# Substitutions in a minibinder against a Streptomycetaceae universal stress protein

The target was a nucleotide-binding universal stress protein of the UspA family, from Streptomycetaceae, and the sequence used may be one domain of it. The site comprised an exposed, largely hydrophobic strand, a helix beside it and a neighbouring acidic patch. Every structure and binding outcome here was predicted by computer, not measured.

Target sequence: MPEVRRVVVGVSGTPSSLQALRVGLDEARRGRVPLLAVLAWVPLGGEAAYRHAPCPPLLAQWEQAAAWRLRNAFDEALGGVPDDLAVELLLIRGPAGAALVDAADQEDDLLVVGSGPRELPARLFHGATARYCVSHAACRVLTVPPPNLLRSLPRRLRHHVPTPPTTPAPPDPTHTDETQPLT

Starting 70-residue minibinder: MKNYKFYIDLSGIDRETLAELVARDPSLLERARRGGVSVDDPEDGNVYYLRAKPDGRFSLYRIDPALMAD

Folding the sequences together gives this model.
Amino acid sequence: MPEVRRVVVGVSGTPSSLQALRVGLDEARRGRVPLLAVLAWVPLGGEAAYRHAPCPPLLAQWEQAAAWRLRNAFDEALGGVPDDLAVELLLIRGPAGAALVDAADQEDDLLVVGSGPRELPARLFHGATARYCVSHAACRVLTVPPPNLLRSLPRRLRHHVPTPPTTPAPPDPTHTDETQPLT
Amino acid sequence: MKNYKFYIDLSGIDRETLAELVARDPSLLERARRGGVSVDDPEDGNVYYLRAKPDGRFSLYRIDPALMAD
């Protein structure tokens, strides 16, 4: 296998992206190489809506929330930022697939991305971000499914599992990019 | 202090900062082509990091020390 010199991980806070962060760290440790964790975000409502009515204070607020979401993903997935290897965190404003491909710009990178939820039929196991990365990256791409928790439950118990008591968190700018065009 | 850096990418969304940095130091882009360059801006108090990408474009980052705190 060609030598990997850096691991680049796409982070969004979803279960598959948190699992991708865990897998990416394992790969970086195995290779004794740096880890770059990337979160992509866009203004609430999308770039077109923001350009129509710009509001710098809101943009700064959304940027800060995205930065905290990237930092907090390490706490949730790993219990903090590891100190046994070089770790860099990178916040990019833009569509997630394009941002990740742009960040993983070395041929000897390993780009690690979450593949999206497993609730759909097994034939569909890649999300739009993962598909974009596989089609456009200059480096190898490793796709990571979410943890298999729901598959371990009996079907009857799944129907009785409480829905989370709140609506999903306010739309995170990084989630608007799941519908990347194919190229 | 933790040994990680938190970067905020300004590429493609802030063209004025790079132009101002280059105007103050015309050798900046050539140095960035040879390897990444950190630039302190005393006028705004920020630290920037500039590097050339393999396709010849430049990436400009702002380093955010508040997000690197323990």

In the starting model, binder residues 4 to 9 ran along target residues 87 to 93, pairing backbone to backbone. All substitutions were in the binder, and each trial was built on and compared with the current lead, initially the starting design.

## The pairing strand and its neighbours

Trial 1 introduced Phe6Trp/Tyr7Phe/Arg51Val, and predicted affinity fell sharply. No reliable bound structure emerged. Phe6 had rested against the target's Ala67, Leu70 and Leu89, Tyr7 against its Glu88, and Arg51 had formed a salt bridge with its Asp105. Tryptophan may have been too bulky, and valine cannot form a salt bridge, but the effects could not be separated.

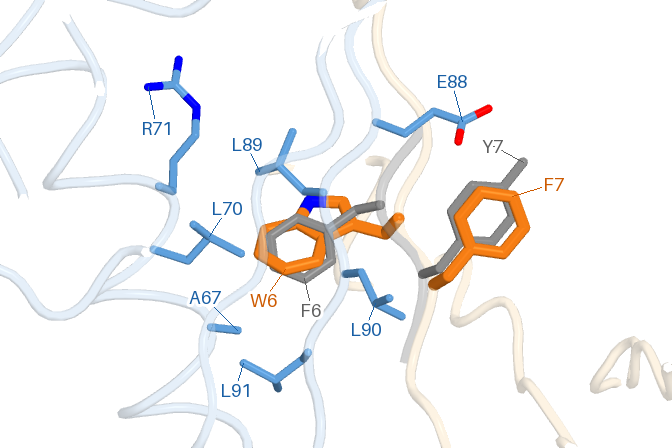
Phe6Trp and Tyr7Phe near target Ala67, Leu70 and Glu88 to Leu91, with old side chains gray, new ones orange and target residues blue. Here and below, any dashes link polar atoms that lie close in one sampled model; the discussion ignores those that don't recur across predictions.

Trial 2, Tyr4Glu/Ile13Ala/Leu67Ile, gave a much poorer predicted binder. The model could not place it with confidence. Tyr4 had hydrogen-bonded to target Arg71 while covering Val81, Val87 and Leu89, a greasy surface that probably suited glutamate badly. The other substitutions altered the side chains lying against target Arg93 (Ile13) and target Ala67 and Trp68 (Leu67).

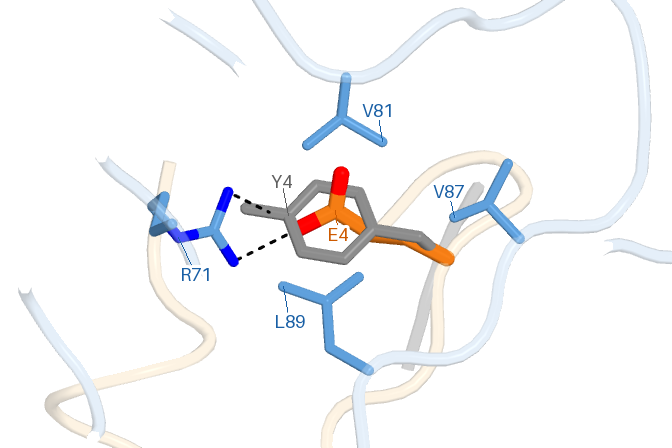
Tyr4Glu beside target Arg71, Val81, Val87 and Leu89.

With Tyr4Phe/Phe6Tyr/Tyr7His, trial 3 underperformed badly in silico. Its placement was also uncertain, although all three positions stayed aromatic. Tyr6 may have pushed a hydroxyl into the hydrophobic spot around target Leu70, or the smaller, more polar His7 may have covered the target strand less well.

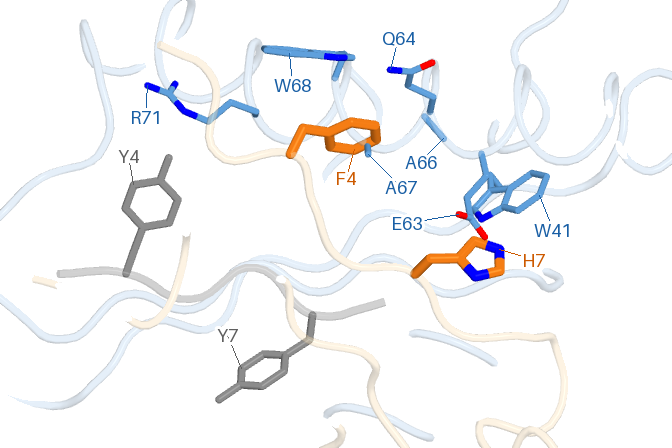
Tyr7His and Tyr4Phe, with the variant laid onto the earlier design's pose, shown with target residues including Trp41, Glu63, Trp68 and Arg71.

Trial 4 tested Tyr7Phe/Asp9Ser, and predicted affinity decreased. Both positions kept their backbone hydrogen bonds and their packing, on target Glu88 and Ile92 respectively. Serine removed a negative charge close to target Asp102, which might have been expected to help, while Ile13 lost contact with target Arg93. That loss may have contributed, but the contacts offered no clear explanation.

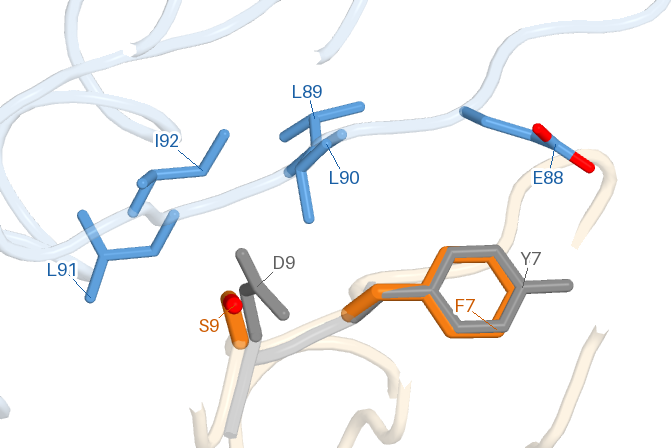
Tyr7Phe and Asp9Ser along target Glu88 to Ile92.

## The acidic patch and the ends of the strand

In trial 5, Arg51Phe/Arg57Lys was predicted to diminish binding greatly. No dependable complex was modelled. The two arginines had formed salt bridges with target Asp105 and Asp102, respectively. Phenylalanine has no charge and lysine has a shorter reach than arginine, so weaker pairing with these aspartates was a plausible cause.

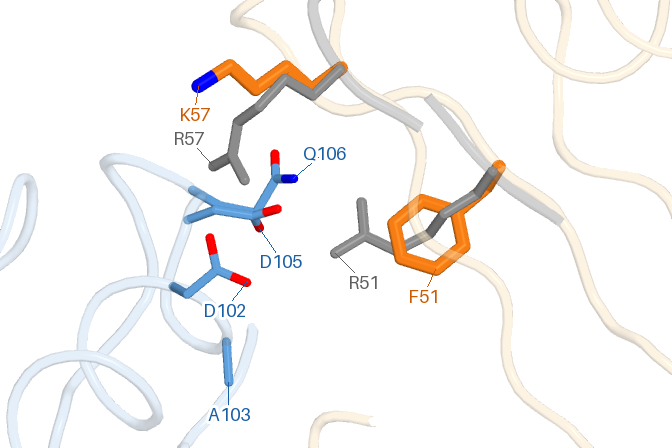
Arg51Phe and Arg57Lys near target Asp102, Ala103, Asp105 and Gln106, with the variant laid onto the earlier design's pose.

Trial 6, Tyr4Phe/Ile13Thr, outperformed the starting design in silico and became the current lead. Phe4 gave up the hydrogen bond to target Arg71 and packed against that residue instead, still covering Val81, Val87 and Leu89. Thr13 stayed against target Arg93, where a small polar group may have been comfortable. Neither substitution could be credited alone, but the hydroxyl at position 4 was evidently dispensable.

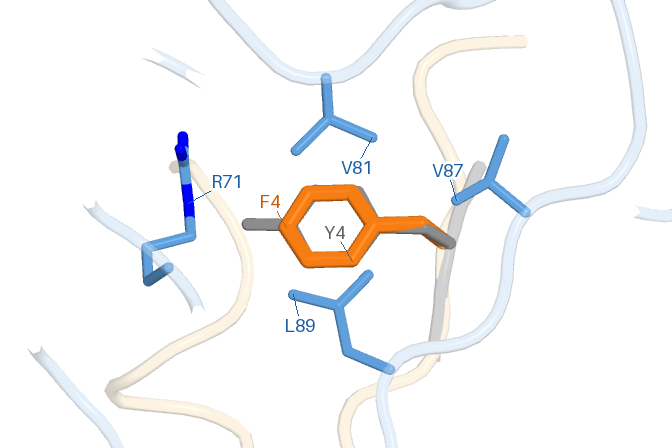
Tyr4Phe beside target Arg71, Val81, Val87 and Leu89.

## The middle of the strand and the binder's periphery

Trial 7 brought in Ile8Thr/Arg34Ala/Ala69Arg, and predicted affinity dropped steeply. The binding geometry was left unresolved. Ile8 had packed on target Leu91, and threonine offered that leucine less hydrophobic surface. Arg34 had made no persistent target contact, while Ala69 had only grazed target Arg71, which an arginine there could have repelled.

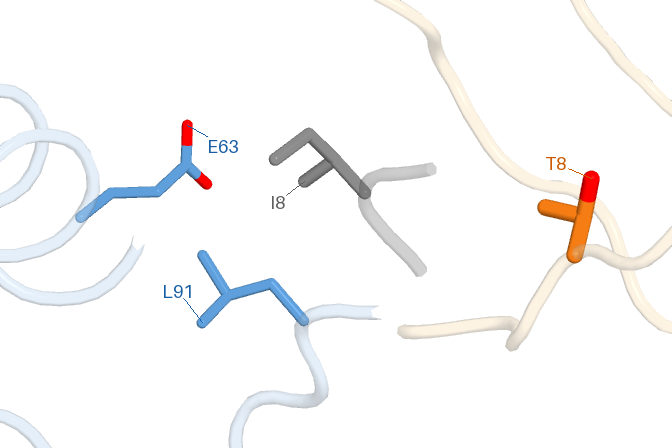
Ile8Thr near target Glu63 and Leu91, with the variant laid onto the earlier design's pose.

Tyr7Trp/Ile8Thr/Lys53Arg, in trial 8, made a far poorer predicted binder. Like Tyr7 in the current lead, Trp7 hydrogen-bonded to target Glu88 and paired with the target backbone, but it lost the packing on Leu90. Thr8 merely brushed Leu91. Arg53 preserved the lysine's salt bridges to target Asp102 and Asp105, yet the binder shifted and Pro54 left Asp105. Keeping those charge pairs apparently could not offset looser packing.

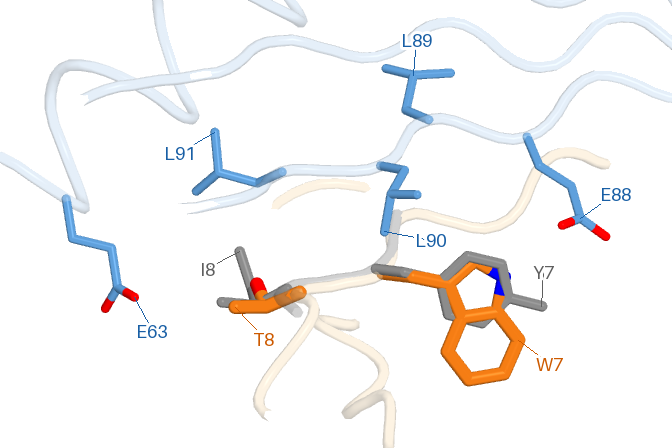
Tyr7Trp and Ile8Thr beside target Glu63 and Glu88 to Leu91.

Trial 9 tested Glu20Arg/Ser38Thr/Val47Thr, and predicted affinity rose, making this variant the current lead. None of these positions touched the target consistently, before or after. The binder's Arg51 no longer sat close to the like-charged target Arg6, and threonine generally suits strand positions such as 38 and 47. Any benefit was presumably indirect.

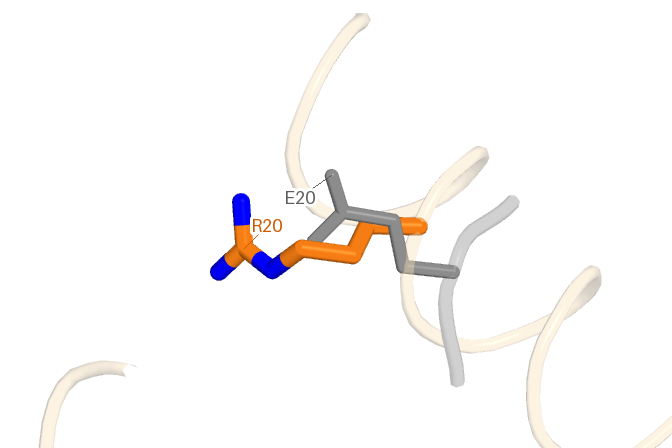
Glu20Arg, with no target residue close enough to be drawn.

For trial 10, Lys5Glu/Arg51Phe/Leu67Gly, predicted affinity decreased drastically. The variant had no trustworthy docked position. Phe51 could not keep the salt bridge to target Asp105, and glycine had no side chain to lay against target Ala67 and Trp68. Lys5 had bonded to target Leu89 through its backbone, so the cost of reversing its charge was unclear.

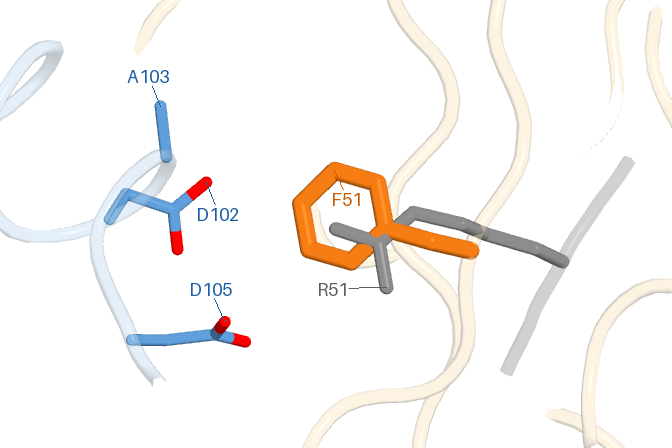
Arg51Phe near target Asp102, Ala103 and Asp105.

Trial 11, Ser11Thr/Glu16Ala/Pro65Phe, yielded a better predicted binder, which took over as the current lead. The substituted residues made no lasting target contact in either design. Elsewhere, Lys5 gained a backbone hydrogen bond with target Val87, and Phe4 came away from target Arg71. The extended strand pairing may have helped, though the contacts did not show how the substitutions produced it.

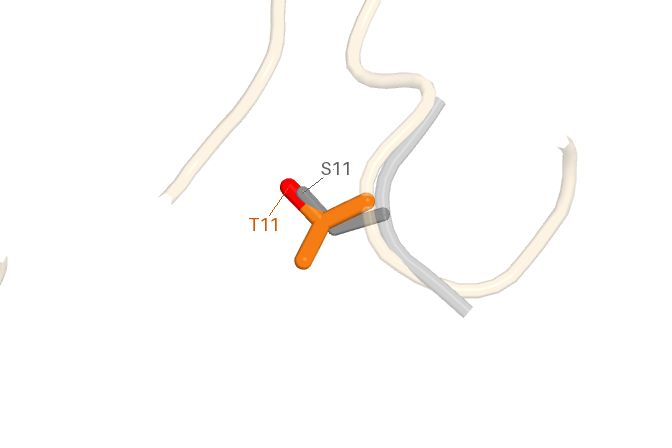
Ser11Thr, with no target residue near enough to appear.

In trial 12, Ile8Thr/Val22Ile/Ser59Ala underperformed the current lead in silico by a wide margin. Thr8 lay against target Glu63 rather than Leu91, and Tyr7 lost its packing on target Leu90. New contacts, from Asn3 to the backbone of target Asp83 and from Phe6 to target Leu91, did not compensate. Positions 22 and 59 stayed clear of the interface.

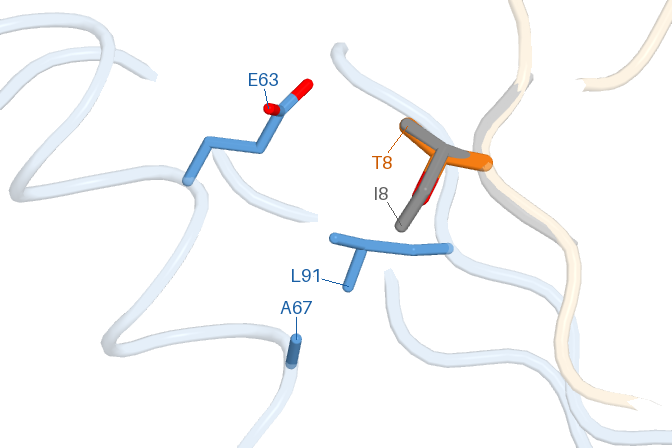
Ile8Thr among target Glu63, Ala67 and Leu91.

## Along the strand edge and behind it

Trial 13 introduced Phe4Val/Lys5Trp, which was predicted to diminish binding severely. Val4 lost the contact with target Val81 and scarcely reached Leu89, while Trp5 kept the backbone bond to Leu89 but not to Val87. The binder moved, taking Ile8 off target Leu91 and Leu67 off target Ala67 and Trp68. A smaller anchor beside a bulkier neighbour seemed to unsettle the whole interface.

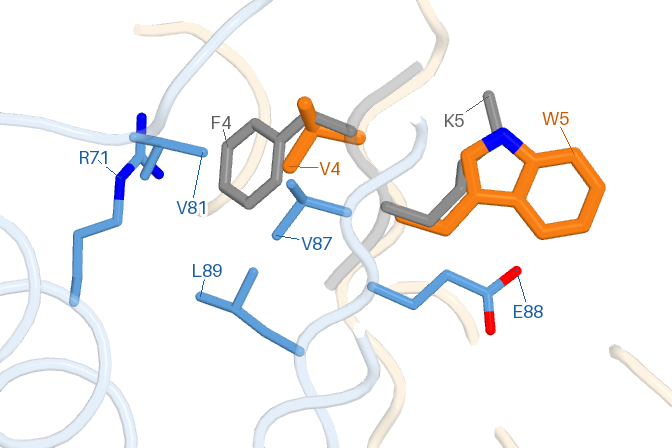
Lys5Trp and Phe4Val near target Arg71, Val81 and Val87 to Leu89.

With Lys5Glu/Tyr7Phe/Arg62Tyr in trial 14, predicted affinity fell a long way. No convincing arrangement of the complex was found. Phe7 lacked the hydroxyl available for hydrogen bonding to target Glu88, and Tyr62 could not replace the salt bridge to target Glu63. Glu5 also added negative charge near Glu88, so all three changes plausibly worsened the match to an acidic surface.

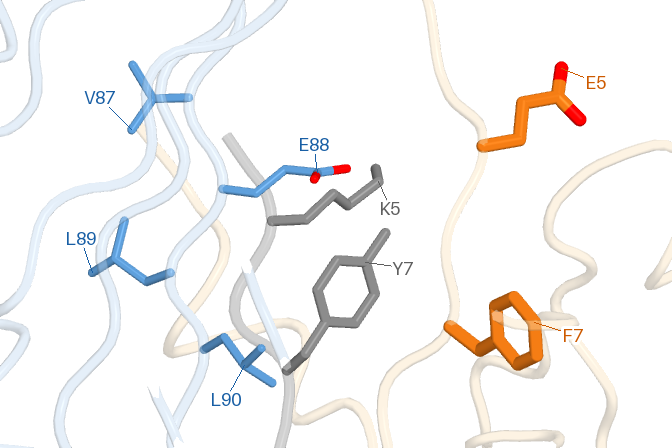
Tyr7Phe and Lys5Glu along target Val87 to Leu90, with the variant laid onto the earlier design's pose.

Trial 15 tested Val22Ile/Ser59Ala, and predicted affinity was essentially unchanged, so the current lead stayed. Neither position engaged the target, although Phe4 regained contact with target Arg71. This variant differed from trial 12 only in keeping Ile8, which pinned that large predicted loss on Ile8Thr. The likely reason was the missing hydrophobic contact with target Leu91, and the same substitution probably contributed in trials 7 and 8.

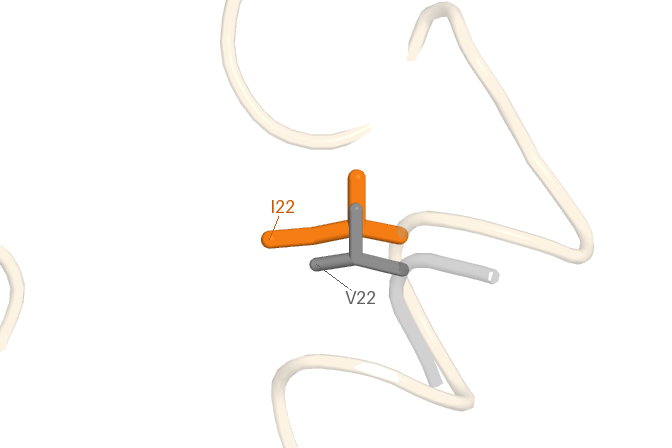
Val22Ile, with no target residue in drawing range.

Trial 16, Asn3Gln/Lys5Val/Ile8Phe, gave a poorer predicted binder. The strand appeared to slip by one residue. Phe6 took on the backbone bonds to target Leu89 and Leu91 previously made by Tyr7, and Phe8 paired with Leu91 and Arg93 while packing on Ile92. Gln3 and Val5 both packed on target Leu89, with Val5 losing the lysine's backbone bonds. Phe4 left target Val81 and Phe6 left target Ala67 and Leu70, suggesting that the new register wasted both aromatic anchors.

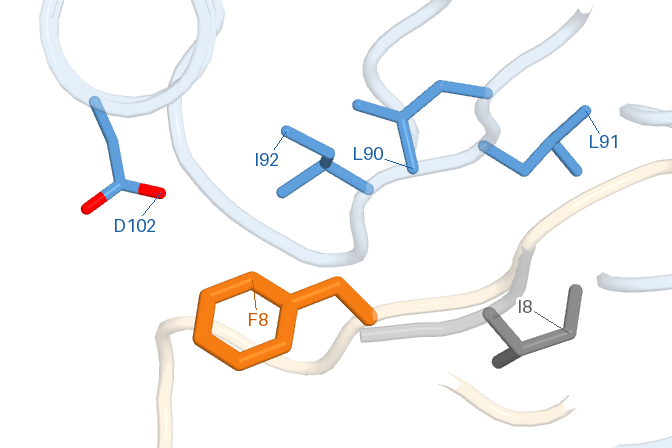
Ile8Phe near target Leu90, Leu91, Ile92 and Asp102, with the old binder laid onto the new pose.

## What the predictions favor at this site

The best design came from trial 11 and carried Tyr4Phe/Ser11Thr/Ile13Thr/Glu16Ala/Glu20Arg/Ser38Thr/Val47Thr/Pro65Phe. It was a far better predicted binder than the start, with a confidently modelled interface.

Final sequence: MKNFKFYIDLTGTDRATLARLVARDPSLLERARRGGVTVDDPEDGNTYYLRAKPDGRFSLYRIDFALMAD

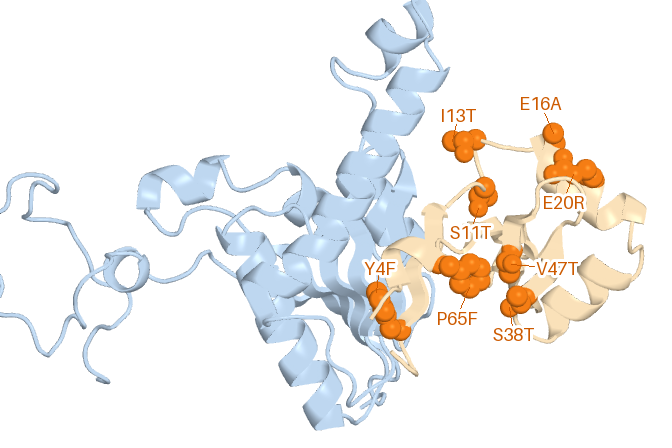
The final complex, with the target pale blue, the binder pale orange and side chains that differ from the start as orange spheres.

The predictions favored a binder strand held in register, with positions 5, 7 and 9 bonding to the backbone of target Val87, Leu89 and Leu91. One face needed hydrophobic side chains: Phe4 on target Val81, Phe6 on target Ala67, Leu70 and Leu89, and Ile8 on target Leu91, the best-isolated requirement. On the other face, Tyr7 hydrogen-bonded to target Glu88 and joined Tyr61 on target Leu90.

Around the strand, the favored design set Arg51 and Lys53 against the target's Asp102/Asp105 patch, Arg62 against target Glu63, Thr13 against target Arg93, and Leu67 against target Ala67 and Trp68. Most of its substitutions lay outside the interface, so the periphery was worth varying.

The clearest thing to avoid was threonine at position 8. On weaker evidence, from combined substitutions, the predictions also disfavored a small or charged residue at 4, replacing Lys5, Phe6, Tyr7 or Leu67, and removing the positive charge at 51 or 62.